Changing a nanobody against a Nonomuraea anti-sigma factor

The starting design was a nanobody whose CDR2 lay along a strand of its target, an anti-sigma regulatory factor (Ser/Thr protein kinase) from Nonomuraea. All the structures and binding effects here were computed, not measured.

The target: MTWSFTRADARHLRRSLATHVAGRGLSGVRCAEFVLAVHEGVMNVVEHGGGAGRVRLWRARHLLCCEISDGGPGIPTQCLDRAGMPGPDGECGRGLWLMDQLTDTVTVTSGLQGTVIQISVRLPA

The starting binder: QVQLQESGGGLVQAGGSLRLSCAASGSIPSSDFMGWYRQAPGKEREFVAAISRGRMRIYADSVKGRFTISRDNAKNTVYLQMNSLKPEDTAVYYCAVISLGGGRADYWGQGTQVTVSS

Predicted complex (target, then binder):
Amino acid sequence: MTWSFTRADARHLRRSLATHVAGRGLSGVRCAEFVLAVHEGVMNVVEHGGGAGRVRLWRARHLLCCEISDGGPGIPTQCLDRAGMPGPDGECGRGLWLMDQLTDTVTVTSGLQGTVIQISVRLPA
Amino acid sequence: QVQLQESGGGLVQAGGSLRLSCAASGSIPSSDFMGWYRQAPGKEREFVAAISRGRMRIYADSVKGRFTISRDNAKNTVYLQMNSLKPEDTAVYYCAVISLGGGRADYWGQGTQVTVSS
């Protein structure tokens, strides 16, 4: 399942994502946490990437996987170098930290061709 | 007061592999990353890879799929497995403790030379 998005789509994407995540075997608090983590990745693209991107959701055996990508300038270095709890300015460092806390794996690739964030969670057996 | 001790650099033929290690002594905040930067002659230092205490891994585009970062939290040691090495990977590789909020590395190692010959 793949969606393209812009800033205007972010709230709609979150609702659509929640439906599809629930349909793929993740429910309750775990569904809400996964959807929140994906939303943080989307907001990073909107605020710090090119303002537009793609979300891909799939299941691989016991993993639910999501990929968030853009073709923009990449995540700013200051977002990746932030430490500690989120501050009042709500920058992407908080979003990356939150993704790390709420999911089982996060891999970020960033460079001149854009940013790819891959996240996964284990599904119940 | 963190000290970083790097090892594993050296000379290798193109297509070869090296594994870098970096042991940290001292206290590292749980929210900080450990990782690697590199600097080739005449170029600015660039980010290579970083890993959290959790399971987050961050890679530069130029090394994705060839380099793998890993961490042993019990030993406070980070590893960089470098496969399919290219001459453009030739650089001094620096281990770092990276503060997400600070926008720069807080602590640096002295660096280890990696040279990839054609």

With each chain numbered sequentially, binder R57, Y59 and D61 made backbone hydrogen bonds along target V106, V108 and S110. Binder M56 rested against target L96, D100 and V106, and binder S52 hydrogen-bonded to that D100. Each trial changed the incumbent, the best binder so far.

Trial 1 changed D to N at position 32, R to W at 55, R to I at 57 and I to L at 98. R55 had a salt bridge to target D104, R57 paired with the strand, and the others had no steady contact. The model expected binding to fall sharply. No reliable pose emerged, perhaps because the CDR2 anchor was disturbed.

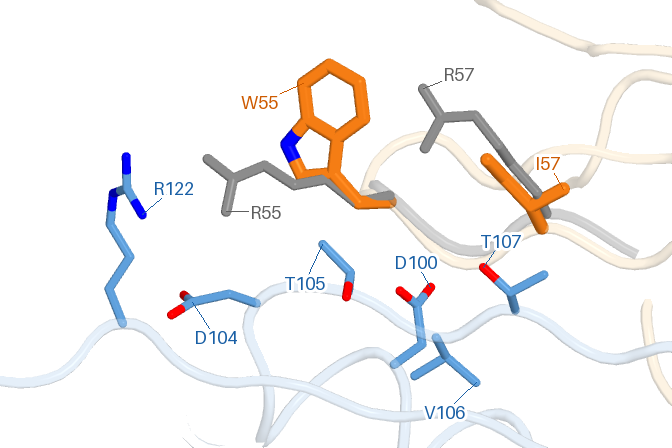
R to W at 55 and R to I at 57, old side chains gray and new orange, with target D100, D104 and V106 in blue. The close-ups each come from a single predicted structure, whose polar contacts are dashed; the text goes by what most predictions agree on, which may be fewer bonds.

Trial 2 changed L to A at position 100 and G to E at 101. Only L100 had reached the target, grazing G93. Of the two designs, the better predicted binder was the incumbent. The variant could not be placed confidently, so contacts offered no explanation.

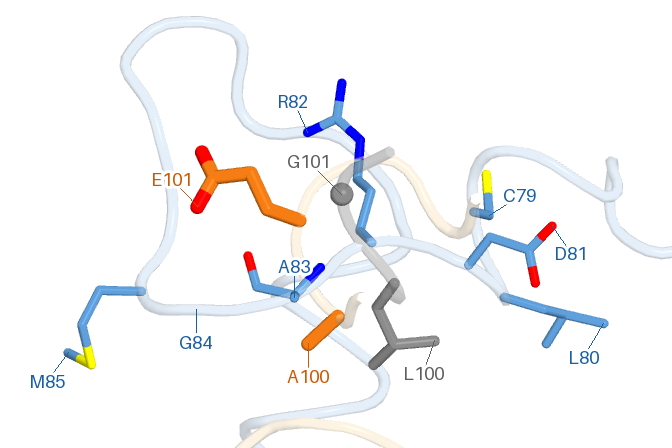
L to A at 100 and G to E at 101, overlaid on the earlier pose, with target C79 through M85.

Trial 3 changed R to G at position 55, L to I at 100, G to F at 101 and G to R at 102. R55 had touched target D100, D104 and T105, while the CDR3 trio contributed little. Per the model, this probably boosted affinity, and the variant became the incumbent. The pose shifted, setting I100 against target G93 and L96, and F101 against target G93, R94 and W97. New nonpolar packing on this helix plausibly outweighed the lost salt bridge.

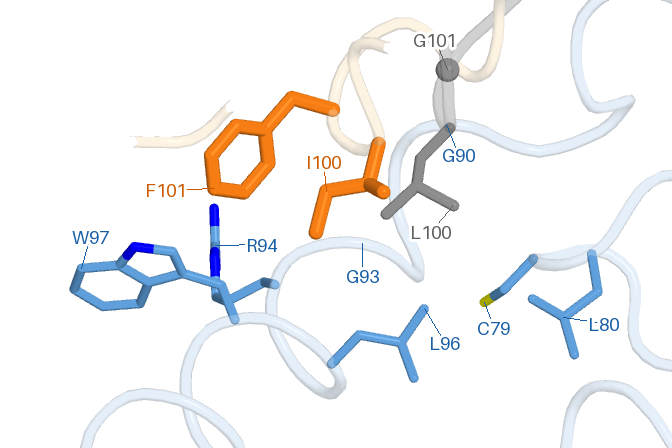
L to I at 100 and G to F at 101, with target G93, R94, L96 and W97.

Trial 4 changed Y to P at position 59, which paired with the target strand, and I to P at 100, which met the helix. Against the incumbent, predicted binding was far inferior, with no dependable pose. Proline lacks a backbone NH, so it may have broken the strand pairing.

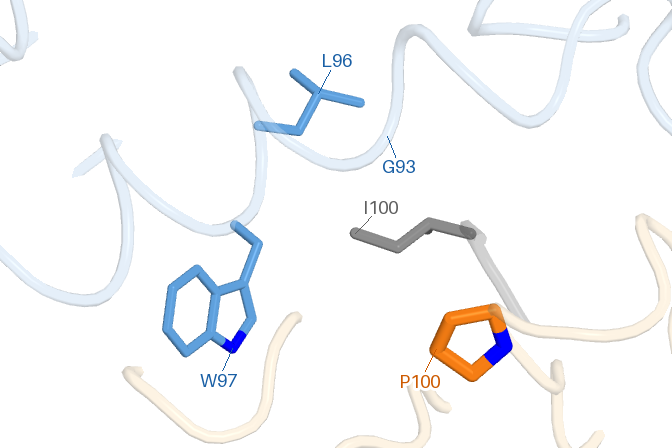
I to P at 100, overlaid on the earlier pose, with target G93, L96 and W97.

Trial 5 changed G to D at position 54, R to Y at 57 and G to Y at 103. G54 had brushed target D100, R57 held the strand, and G103 skimmed target P86, G87 and G90. This variant was modelled as a much weaker binder. Its pose was uncertain, but repulsion from target D100 or crowding at the loop could have contributed.

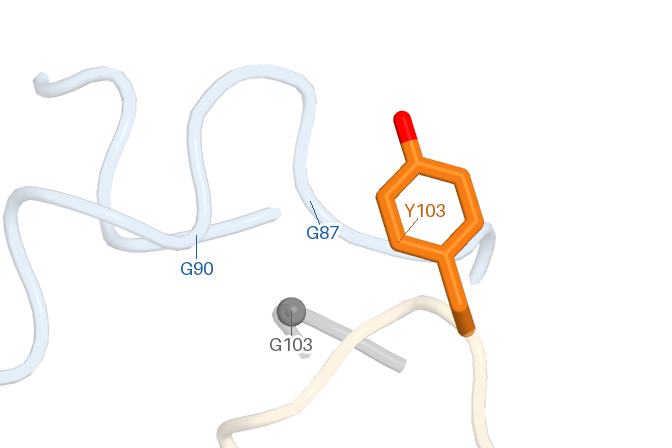
G to Y at 103, overlaid on the earlier pose, with target G87 and G90.

Trial 6 changed I to L at position 100, F to R at 101 and R to Y at 104. I100 and F101 had covered the target helix around G93, while R104 had no steady partner. The model expected binding to fall. L100 kept its helix contacts and Y104 reached target G84, but R101 made only glancing contacts and left target W97. Losing the aromatic packing was a likely cost.

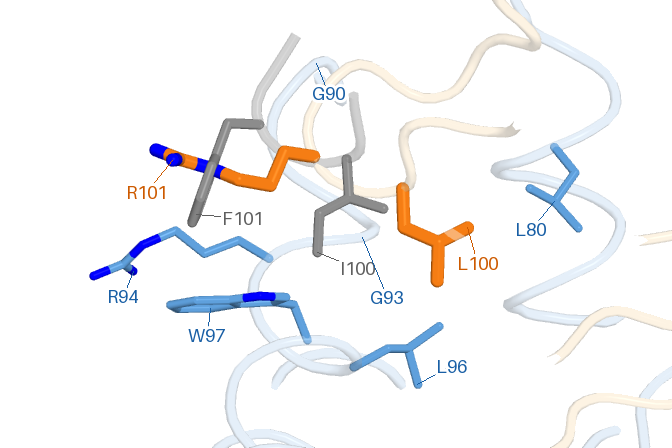
I to L at 100 and F to R at 101, with target L80, G93 and W97.

Trial 7 changed G to S at position 54, Y to G at 59 and G to R at 103. The glycines had touched the target lightly, whereas Y59 lay on target T107 and paired with the strand. The better predicted binder was the incumbent, by far. No trustworthy pose was found; flexible glycine at 59 may have loosened the pairing.

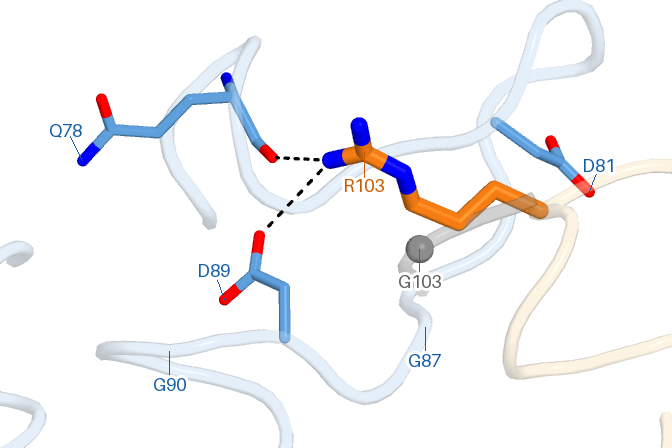
G to R at 103, with target D81, G87, D89 and G90.

Trial 8 changed S to T at position 31, which grazed target W97, and S to N at 99, which had no steady contact. Per the model, affinity probably rose, and both changes were kept. T31 still only grazed target W97 and N99 found no partner, so the contacts did not explain the gain.

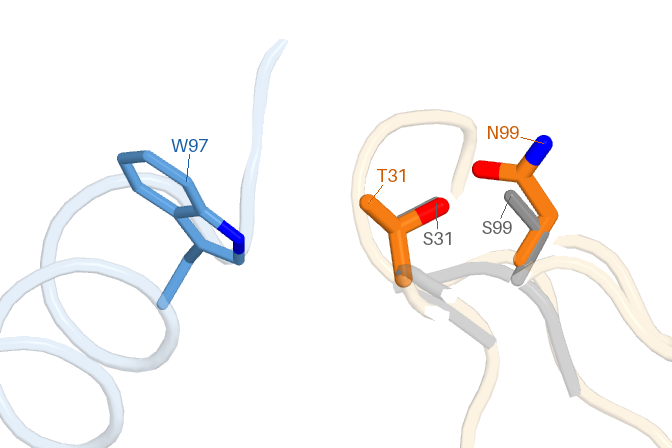
S to T at 31 and S to N at 99, with target W97.

Trial 9 changed D to N at position 32, G to L at 54 and A to V at 105. D32 had no steady partner, G54 brushed target D100, and A105 touched target A83 and bonded to its backbone. Predicted binding was superior, making this the incumbent. L54 now rested on target D100 and Q101, V105 kept the hold on target A83, and N32 stayed free. The larger side chains may have filled out the interface.

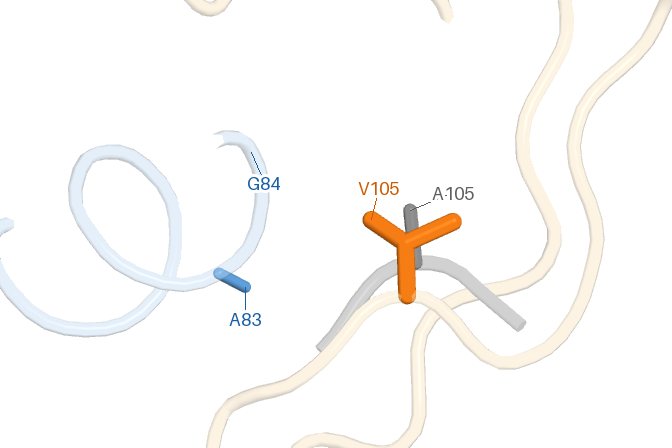
A to V at 105, with target A83 and G84.

Trial 10 changed L to G at position 54, R to G at 102 and V to A at 105. L54 and V105 sat as just described, and R102 by now had a salt bridge to target D89 and a backbone bond to target G90. The variant was computed to be a far weaker binder. G54 and A105 scarcely reached the target and G102 lost steady contact, suggesting a combined loss of packing and charge pairing.

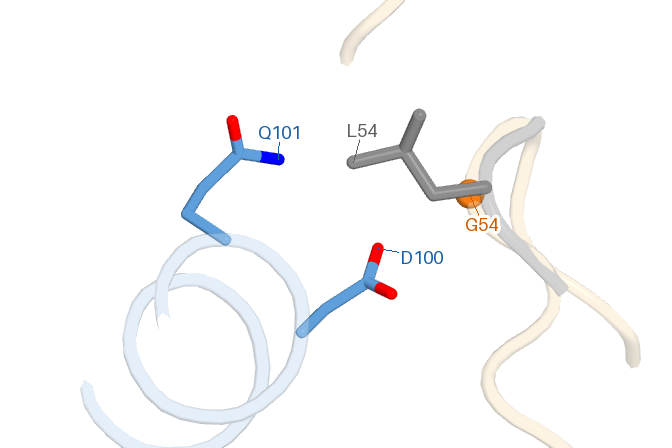
L to G at 54, with target D100 and Q101.

Trial 11 changed R to L at position 57, I to Y at 100 and R to Y at 102. These had held the target's strand, G93 and D89, respectively. The model expected binding to drop steeply and settled on no convincing pose. Tyrosine could not replace the salt bridge, which was one possible cause.

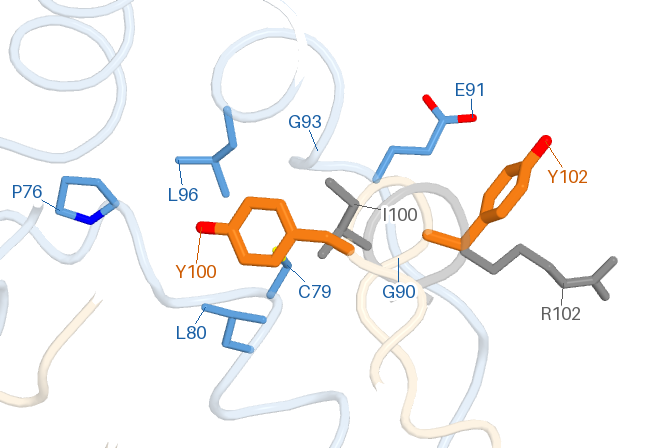
I to Y at 100 and R to Y at 102, overlaid on the earlier pose, with target L80, G90 and G93.

Trial 12 changed R to K at position 57, G to L at 103 and R to E at 104. R57 had paired with the strand, G103 bonded to target G90, and R104 now formed a salt bridge with target D89. Of the two designs, the prediction strongly favored the incumbent. K57 preserved the pairing, but L103 moved to target C79 and G84, and E104 lost the bridge. An acid probably suited this acidic loop poorly.

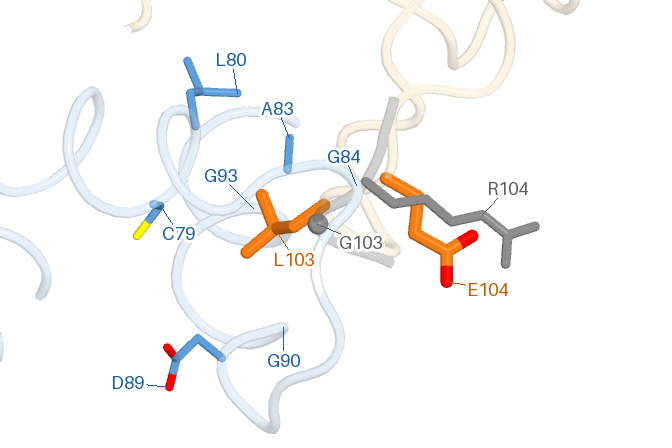
G to L at 103 and R to E at 104, with target C79, G84, D89 and G90.

Trial 13 changed R to Q at position 57, on the target strand, and I to Y at 100, against target G93. Per the model, this probably lowered affinity greatly. Q57 kept the pairing, while Y100 reached target M85, G87, P88 and W97. Binder I58 lost target L96 and binder W108 lost target G84, so the bulky ring may have unsettled packing elsewhere.

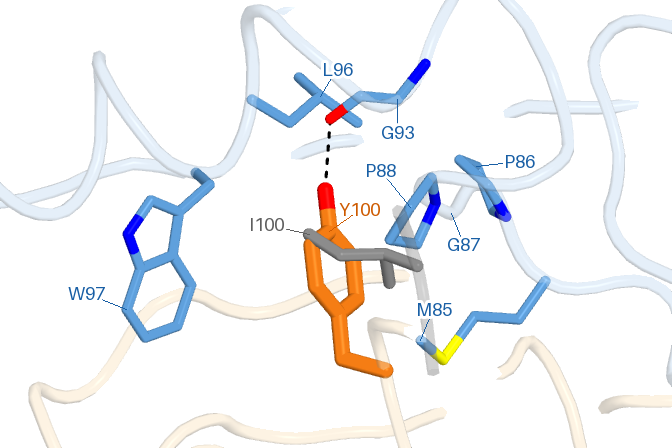
I to Y at 100, with target M85, P88, G93 and W97.

Trial 14 changed G to F at position 103 and V to K at 105, whose backbones had bonded to target G90 and A83, respectively. Against the incumbent, computed binding was far inferior. Neither new residue kept a steady contact, suggesting that added bulk or charge had pushed this stretch away.

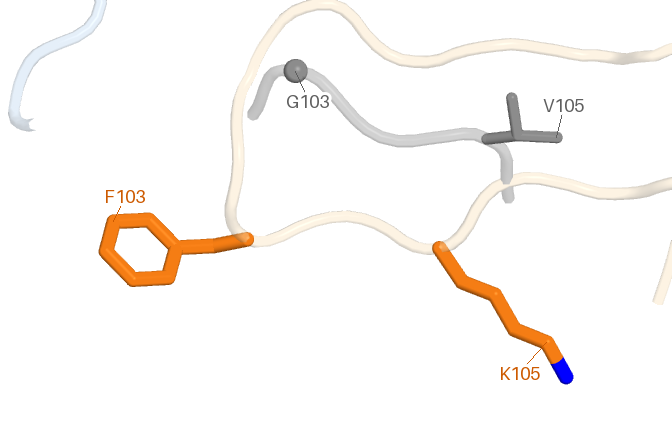
G to F at 103 and V to K at 105, with the old binder overlaid on the new pose and no target residue near enough to draw.

Trial 15 changed G to V at position 55, which brushed target D100 and V106, and R to P at 104, which bridged to target D89. The variant was predicted to bind about equally well, and the incumbent stayed. V55 nestled against target D100, D104 and T105, while P104 met target G84 and M85. New packing may have offset the lost salt bridge.

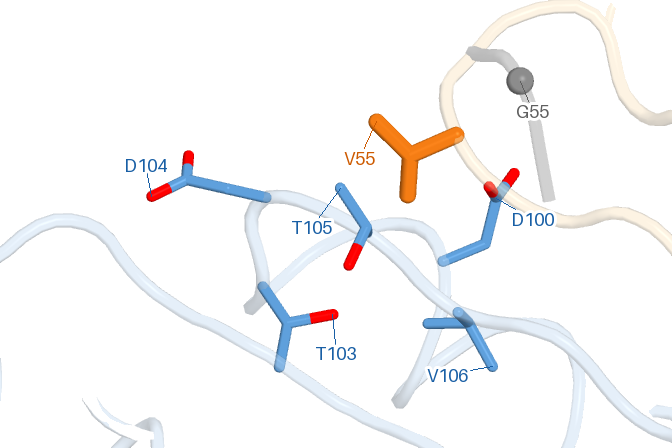
G to V at 55, with target D100, D104, T105 and V106.

The best design carried the changes from trials 3, 8 and 9, and was predicted to bind far better than the start, in a confident pose.

Its sequence: QVQLQESGGGLVQAGGSLRLSCAASGSIPSTNFMGWYRQAPGKEREFVAAISRLGMRIYADSVKGRFTISRDNAKNTVYLQMNSLKPEDTAVYYCAVINIFRGRVDYWGQGTQVTVSS

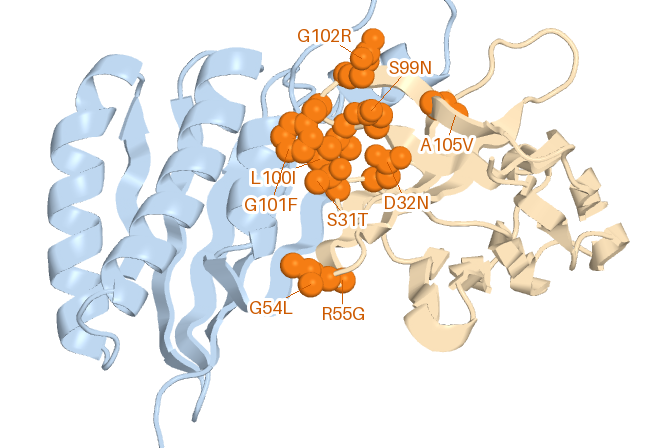
The final complex, target pale blue and binder pale orange, with side chains that differ from the start as orange spheres.

So what did this target want? The predictions favored backbone pairing from binder R57, Y59 and D61 to the target strand, flanked by nonpolar binder L54, M56 and I58. In CDR3 they favored an aliphatic residue at 100 and an aromatic one at 101 against the target helix, arginines at 102 and 104 beside target D89, glycine at 103, and valine at 105 against target A83.

They disfavored designs with proline or glycine at binder position 59, tyrosine at 100, bulk at 103, or any tested replacement of R57. Because changes always came in groups, these single-position preferences remained inferences.